The target is a DUF4364 family protein.

Target sequence: MFQSINELATNKLILLYLISKIKMPLSHAQITQFIMERAYMDYFSLQQYLTELIDANLIVSQQENHKTRYIIANKGITTLEYFINRIPENIRLEIDEYIKKNRQQLKKELEITAEYIPEKHSEYMVHCKVKENDITLMDLQLSVASKEQAKKICENWRRNAQNLYGSILSSLIQNPPDE

Starting binder: MEELSEEERERRYEEAAFGYFLEKVFGPDALLRILNGDVSDEELRRRFREAKELAERFFEEERRRRQ

The two are predicted to dock like this:
């Protein structure tokens, strides 16, 4: 009964920070491995806190191929922005280093393609695709009126597909901000 | 090597000031209420805006006094 209220809040903020630093859905297994290896909290507390963060609309969970993944919600971003100083600096640095080291791994696991083809009357069909381990995560087909727009979309996709995928997915799952 | 820059000291000061005004606007259990889902999205946005406005006024007055 002597678990500190500050400790509970800090642990939830640690999870929120971890989930926020990768601009892609983060798997339950990845979160669990990171937290347990560093002993930030015990396994049962981790499960409870993730459920509570979902119930408070601070993160969103999704099922993909029978695996649970998490992404931070707008309310979670705002909360973290104002309370980030409550997370011990050493823990923030450990998370930042983990993300830095694993960012290249995530890029290697993704197959990113973007191309455009002419269509009728000066229109262009843009195909943007991202795959992870032979599973298509997103396949966008867009009709645009100019070659310059088609080129820009392809360039931005190739440079930033991971972030774009995360942002699009988050927007489609979350309620509109005005609600 | 680990000496804090003036920019880093200023950032930490600003972060602490935001935290102070958030607790003033929300009350002493602000973070816990938010993390437990006891605050609606509308209330959260309103309270954060209020705290931001208070902090901005505080920093404006701080700058004026330093002149």
């Amino acid at each position: 009964m002597f678990q500190s209220i500050n400790e509970l809040a800090t642990n939830k903020l640690i999870l929120l920070y971890l989930i926020s630093k990768i601009k892609m859905p983060l798997s339950h297994a990845q979160i669990t491995q990171f937290i347990m290896e560093r002993a930030y909290m015990d396994y049962f507390s981790l499960q409870q806190y993730l459920t509570e963060l979902i119930d408070a609309n601070l993160i969103v969970s999704q099922q993909e191929n029978h695996k649970t993944r998490y992404i931070i919600a707008n309310k979670g971003i705002t909360t973290l922005e104002y309370f980030i100083n409550r997370i011990p600096e050493n823990i923030r640095l450990e998370i930042d280093e983990y993300i830095k080291k694993n960012r290249q791994q995530l890029k290697k696991e993704l197959e990113i393609t973007a191309e455009y083809i002419p269509e009728k009357h000066s229109e262009y069909m843009v195909h943007c695709k991202v795959k992870e381990n032979d599973i298509t995560l997103m396949d966008l087909q867009l009709s645009v009126a100019s070659k310059e727009q088609a080129k820009k979309i392809c360039e931005n996709w190739r440079r930033n597909a991971q972030n774009l995928y995360g942002s699009i997915l988050s927007s489609l799952i979350q309620n509109p901000p005005d609600e | 090597m680990e000496e804090l820059s003036e920019e880093e000291r200023e950032r930490r000061y600003e972060e602490a000031a935001f935290g102070y005004f958030l607790e003033k606007v929300f009350g002493p259990d602000a973070l816990l209420r938010i993390l437990n889902g006891d605050v609606s999205d509308e209330e959260l946005r309103r309270r954060f805006r209020e705290a931001k406005e208070l902090a901005e006024r505080f920093f404006e007055e701080e700058r004026r006094r330093r002149q």

All structures and effects on binding described here come from computational prediction, not from laboratory measurement.

## Variant 1

The predicted effect of L31->R + L32->P on binding, judged against the starting design, is a reduction. The binder's second helix originally rests L31 against the target's A9, L13, F83 and R86, and L32 against I5. The variant has no reliable pose. Arginine may be repelled from this largely nonpolar patch by R86, and proline may distort the helix.

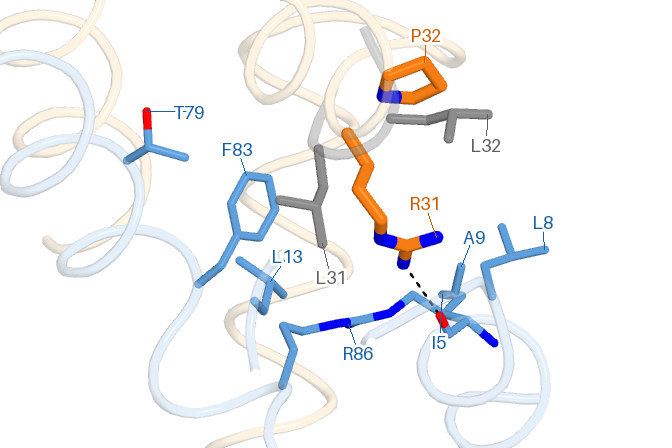
L31->R + L32->P near the target's I5, A9, L13, F83 and R86, with old side chains gray, new ones orange and target residues blue. The close-ups each come from a single predicted structure, whose polar contacts are dashed; a bond that most other predictions lack is treated as absent in the text.

## Variant 2

F18->E + L35->V + G37->D is predicted to be unfavorable for binding. Beforehand, F18 lies against the target's Y82, L35 meets A9 and K12, and G37 grazes A56. With the variant's placement uncertain, one can only infer that glutamate gives up aromatic packing or that valine reaches less far than leucine.

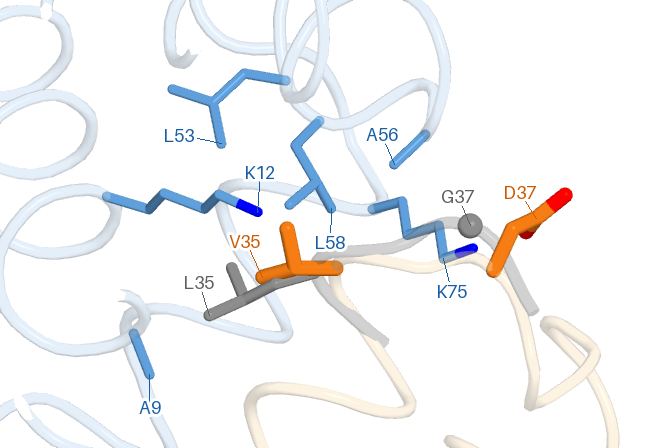
L35->V + G37->D with the target's A9, K12, A56 and K75.

## Variant 3

After L31->W + L35->F + K52->W, the predicted affinity is lower, and no dependable pose emerges. K52, in the third helix, only brushes the target's Y82, but both leucines already fit against the target around A9. Aromatic rings may be too bulky there.

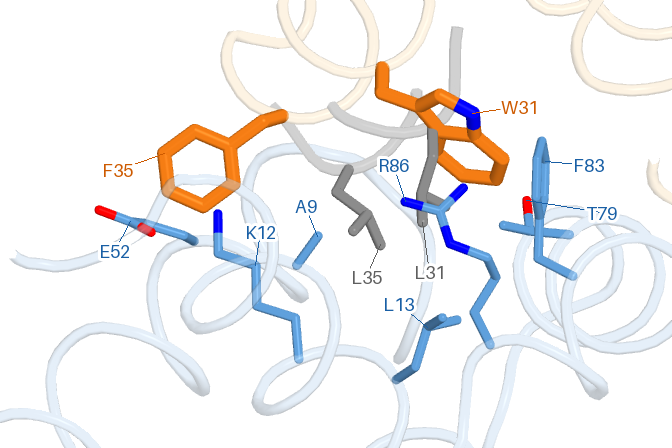
L31->W + L35->F, laid onto the earlier pose, near the target's A9, K12, L13 and F83.

## Variant 4

Comparing L31->R + D41->A + F48->R with the starting design, the prediction favors the start. Alanine cannot keep D41's salt bridge to the target's K75. The arginines put charge where L31 packs and where F48 covers the target's T78, T79, Y82 and F83. Any of these could explain why the variant cannot be placed confidently.

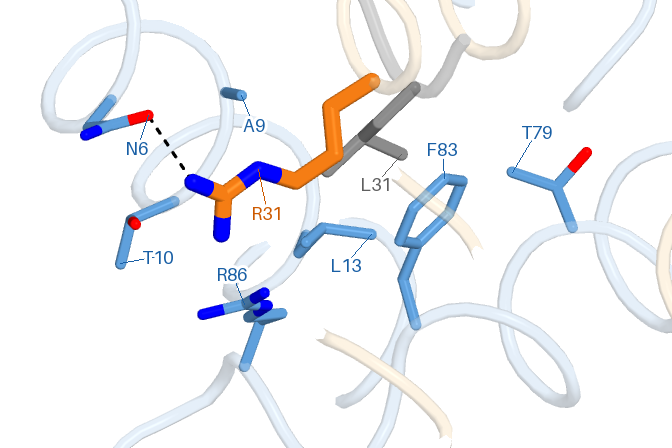
L31->R among the target's A9, L13, F83 and R86.

## Variant 5

The modelled effect of L31->P + N36->Y + F48->Y is a reduction in binding, again without a trustworthy pose. Proline may disturb the second helix, N36's hydrogen bond to the target's K12 is put at risk, and position 48 gains a hydroxyl that could be costly to bury. The starting design remains the reference.

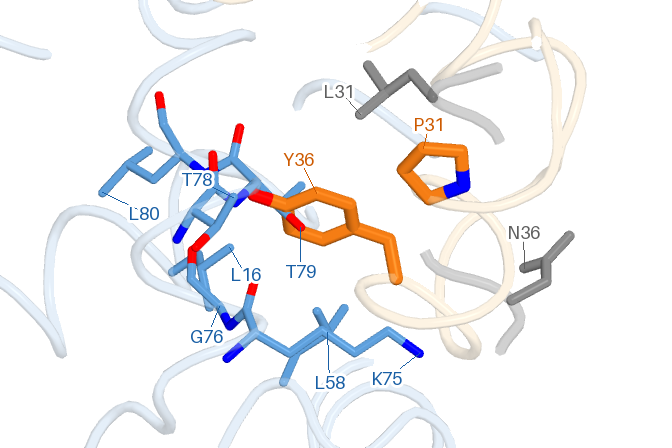
L31->P + N36->Y, laid onto the earlier pose, with the target's L16, L58, K75 and T79.

## Variant 6

F18->K + G19->S is predicted to be highly favorable for binding and becomes the best design so far. Both swaps lie in the first helix. K18 keeps phenylalanine's contact with the target's Y82 and adds packing and a salt bridge with E81. Where glycine had no steady contact, S19 touches the target's F83 and forms a backbone-to-backbone hydrogen bond with Y82.

These gains apparently outweigh losing the binder's I34 contact with the target's F83 and its V39 backbone bond to K75, although neither swap can be credited alone.

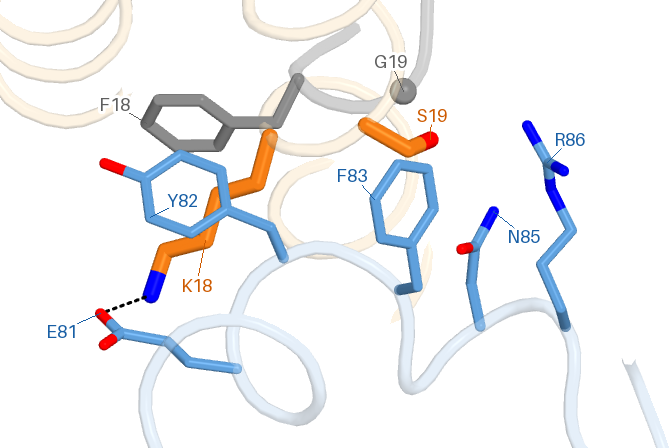
F18->K + G19->S beside the target's E81, Y82 and F83.

## Variant 7

After L44->F + F48->V, the predicted affinity is higher, and both swaps are kept. In the third helix, F44 extends leucine's contact with the target's K75 to include T78. V48 still meets T78 and Y82, though F48's backbone bond to Y82 disappears.

Redistributing bulk may seat the binder better: L35 and V39 gain backbone hydrogen bonds to the target's K12 and K75, respectively, and D41 gains a hydrogen bond to the target's N57.

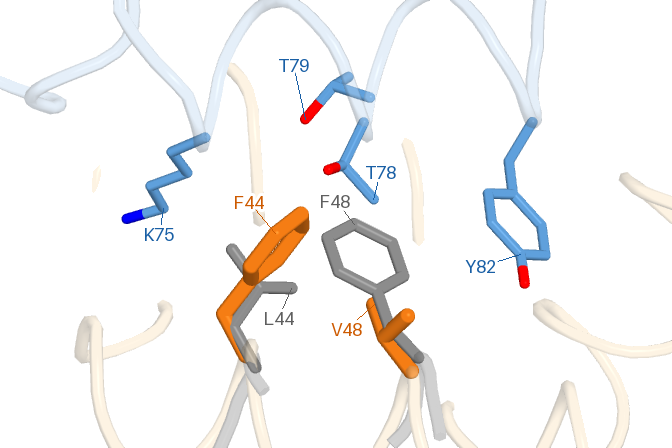
L44->F + F48->V against the target's K75, T78 and Y82.

## Variant 8

A16->G + L22->M + N36->L roughly ties with the best design so far in predicted binding and is not adopted. Position 16 grazes the target's N85 either way, and M22 covers Y82 and F83 as leucine did. L36 gives up the hydrogen bond to the target's K12, and the binder's E23 stops packing against F83. Neither contact seems essential.

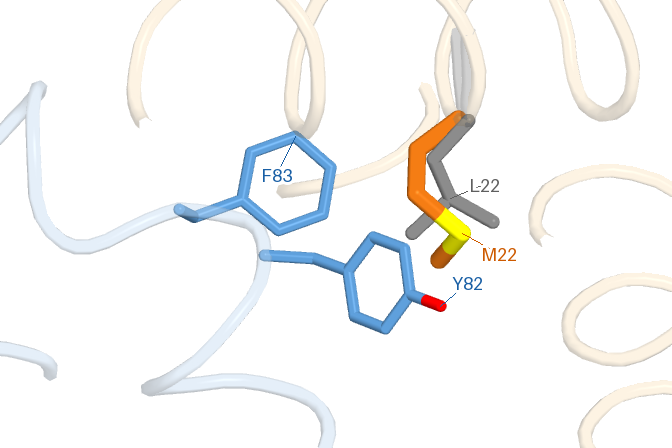
L22->M beside the target's Y82 and F83.

## Variant 9

The computed effect of F26->M + N36->L + E53->A on binding is an improvement, making this the best design so far. Positions 26 and 53 have no steady target contact before or after, and L36 again trades the bond to the target's K12 for a glancing touch. The binder's D41 gains packing against the target's N57, but the contacts do little to explain the result.

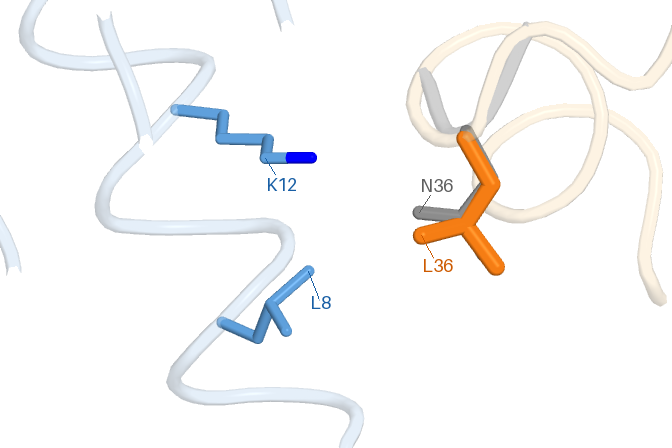
N36->L near the target's L8 and K12.

## Variant 10

Y13->L + E56->D is predicted to be about neutral for binding and is set aside. Neither position holds a steady target contact in either form, which fits the outcome. The binder's R11 no longer sits near the like-charged R92 of the target, with no evident benefit.

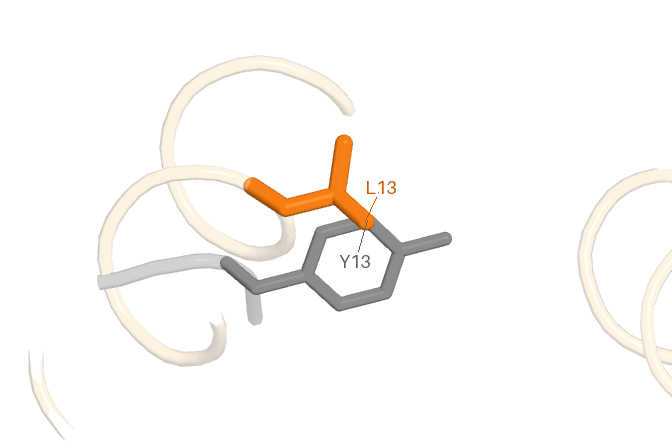
Y13->L, with no target residue close enough to be drawn.

## Variant 11

After K18->R + L35->Q, the predicted affinity is much lower, and the pose becomes unreliable. Arginine retains the charge with which K18 pairs with the target's E81, though its shape differs. Glutamine brings a polar amide where L35 packs against the target's A9 and K12. That seems the likelier cause, but the swaps are not tested separately.

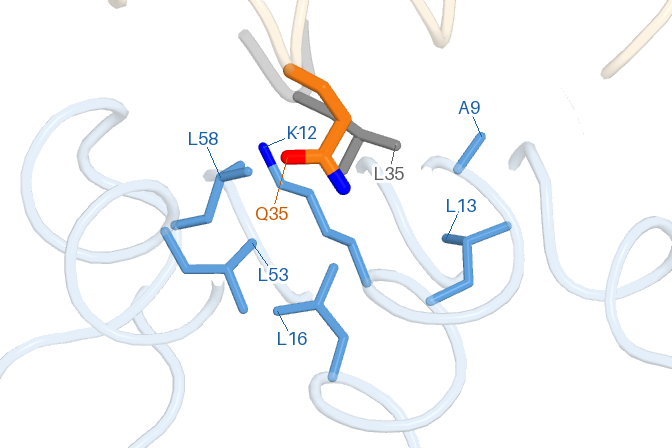
L35->Q, laid onto the earlier pose, near the target's A9, K12 and L13.

## Variant 12

Between R12->Y + V48->A + A51->D and the best design so far, the predicted advantage goes heavily to the latter. Tyrosine loses R12's salt bridge to the target's E89, and A48 still reaches Y82 but no longer T78. D51 packs against and hydrogen-bonds to Y82, which alanine only brushed. The new bond may not repay those losses and the cost of bringing a charge against the ring.

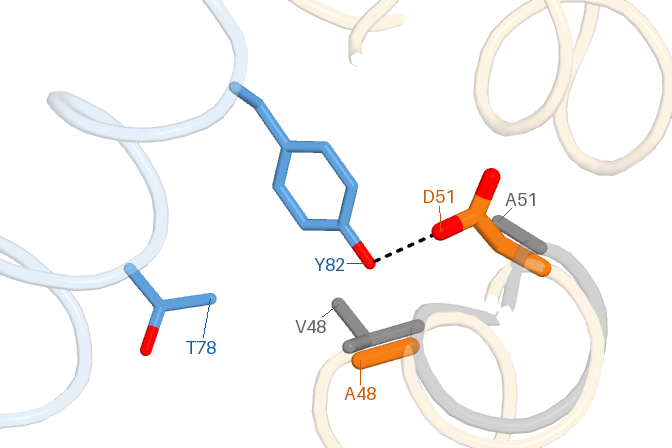
V48->A + A51->D beside the target's T78 and Y82.

## Variant 13

The predicted effect of A16->G + A30->M + A51->S is a large reduction in binding. G16 and S51 retain only faint contacts with the target's N85 and Y82, respectively. M30 presses on the target's F83, which alanine hardly reached, and the binder's L31 gains contact with R86. However, the binder loses S19's backbone bond to Y82 and E15's salt bridge to the target's R92. Added bulk or a more flexible backbone may be shifting the first helix.

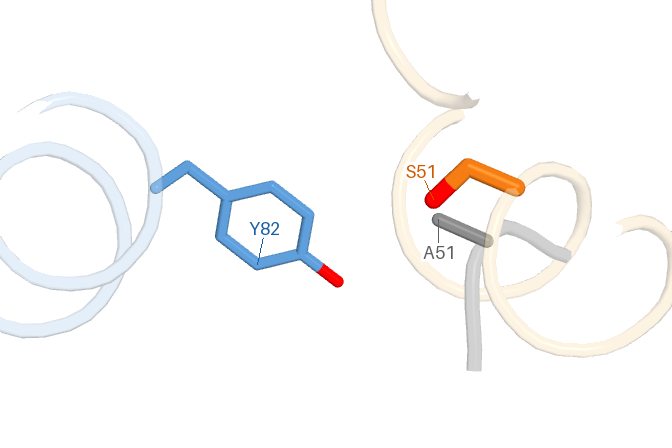
A51->S next to the target's Y82.

## Variant 14

L22->W + A51->W is computed to be strongly unfavorable for binding. W22 meets the target's Y82 and F83 as leucine did, and W51 now lies against Y82. Although the binder's L31 gains contact with the target's R86, its V48 loses both T78 and Y82, and its E23 loses F83. The large rings probably crowd out existing packing.

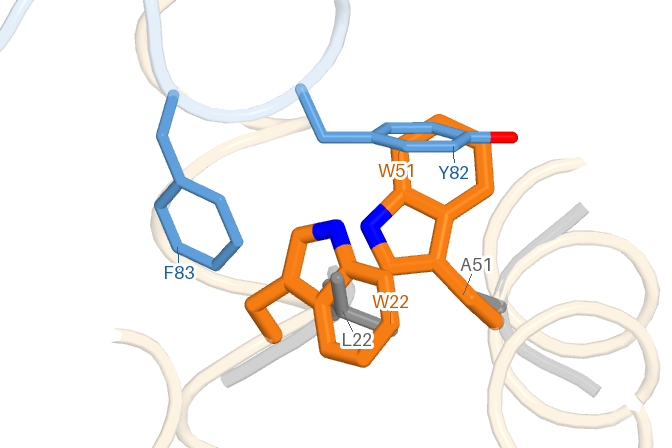
L22->W + A51->W around the target's Y82 and F83.

## Variant 15

After Y13->L + F21->A + L22->M, the predicted affinity is higher, and the swaps are kept. Positions 13 and 21 lack steady target contacts before and after, while M22 preserves packing on the target's Y82 and F83. The binder's E23 and D41 stop packing against F83 and N57, respectively, so the contacts do not explain the gain. Y13->L and L22->M each appeared in a neutral variant, which points tentatively to F21->A or to the combination.

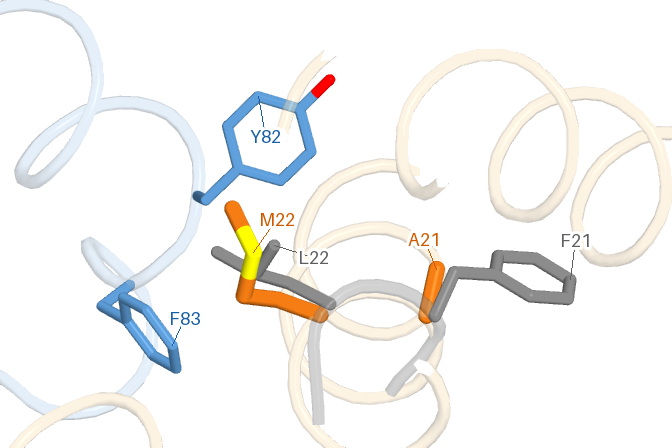
F21->A + L22->M near the target's Y82 and F83.

## What the predictions favor

The best design overall is variant 15, which also carries the swaps of variants 6, 7 and 9. Its interface is modelled with confidence, and it is predicted to bind far better than the start.

Final binder: MEELSEEERERRLEEAAKSYAMEKVMGPDALLRILLGDVSDEEFRRRVREAKALAERFFEEERRRRQ

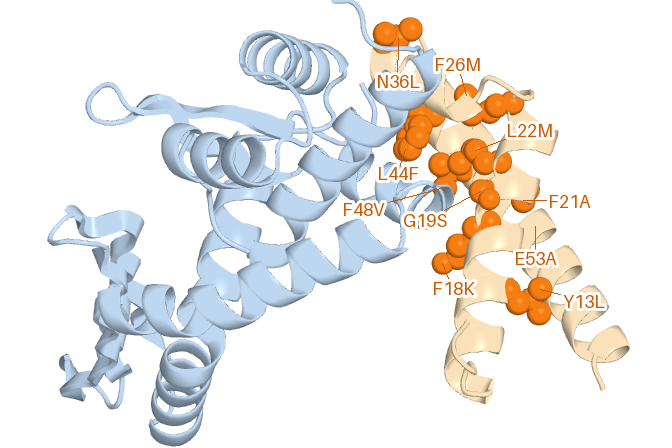
The final complex, with the target pale blue, the binder pale orange and side chains that differ from the start as orange spheres.

The predictions favor moderately sized nonpolar side chains around the target's T78, Y82 and F83: methionine or leucine at binder position 22 and valine at 48, paired with phenylalanine at 44 against K75 and T78. The binder's L31, L32, I34 and L35 extend this packing across the target's I5, A9, K12, L13, T79 and F83.

Polar contacts complete the interface. The binder's K18 pairs with the target's E81, while its acidic E15, E23 and D41 pair with R92, R86 and K75, respectively. A small serine at 19 hydrogen-bonds to the target's N85 and, through its backbone, to Y82.

The predictions disfavor variants with charge, proline or tryptophan at binder position 31, a replacement for leucine at 35, arginine, tyrosine or alanine at 48, or anything larger than alanine at 51. Because every swap is tested alongside others, these cautions are inferences. Together they favor a snug nonpolar fit with complementary charges over added bulk around the target's Y82 and F83.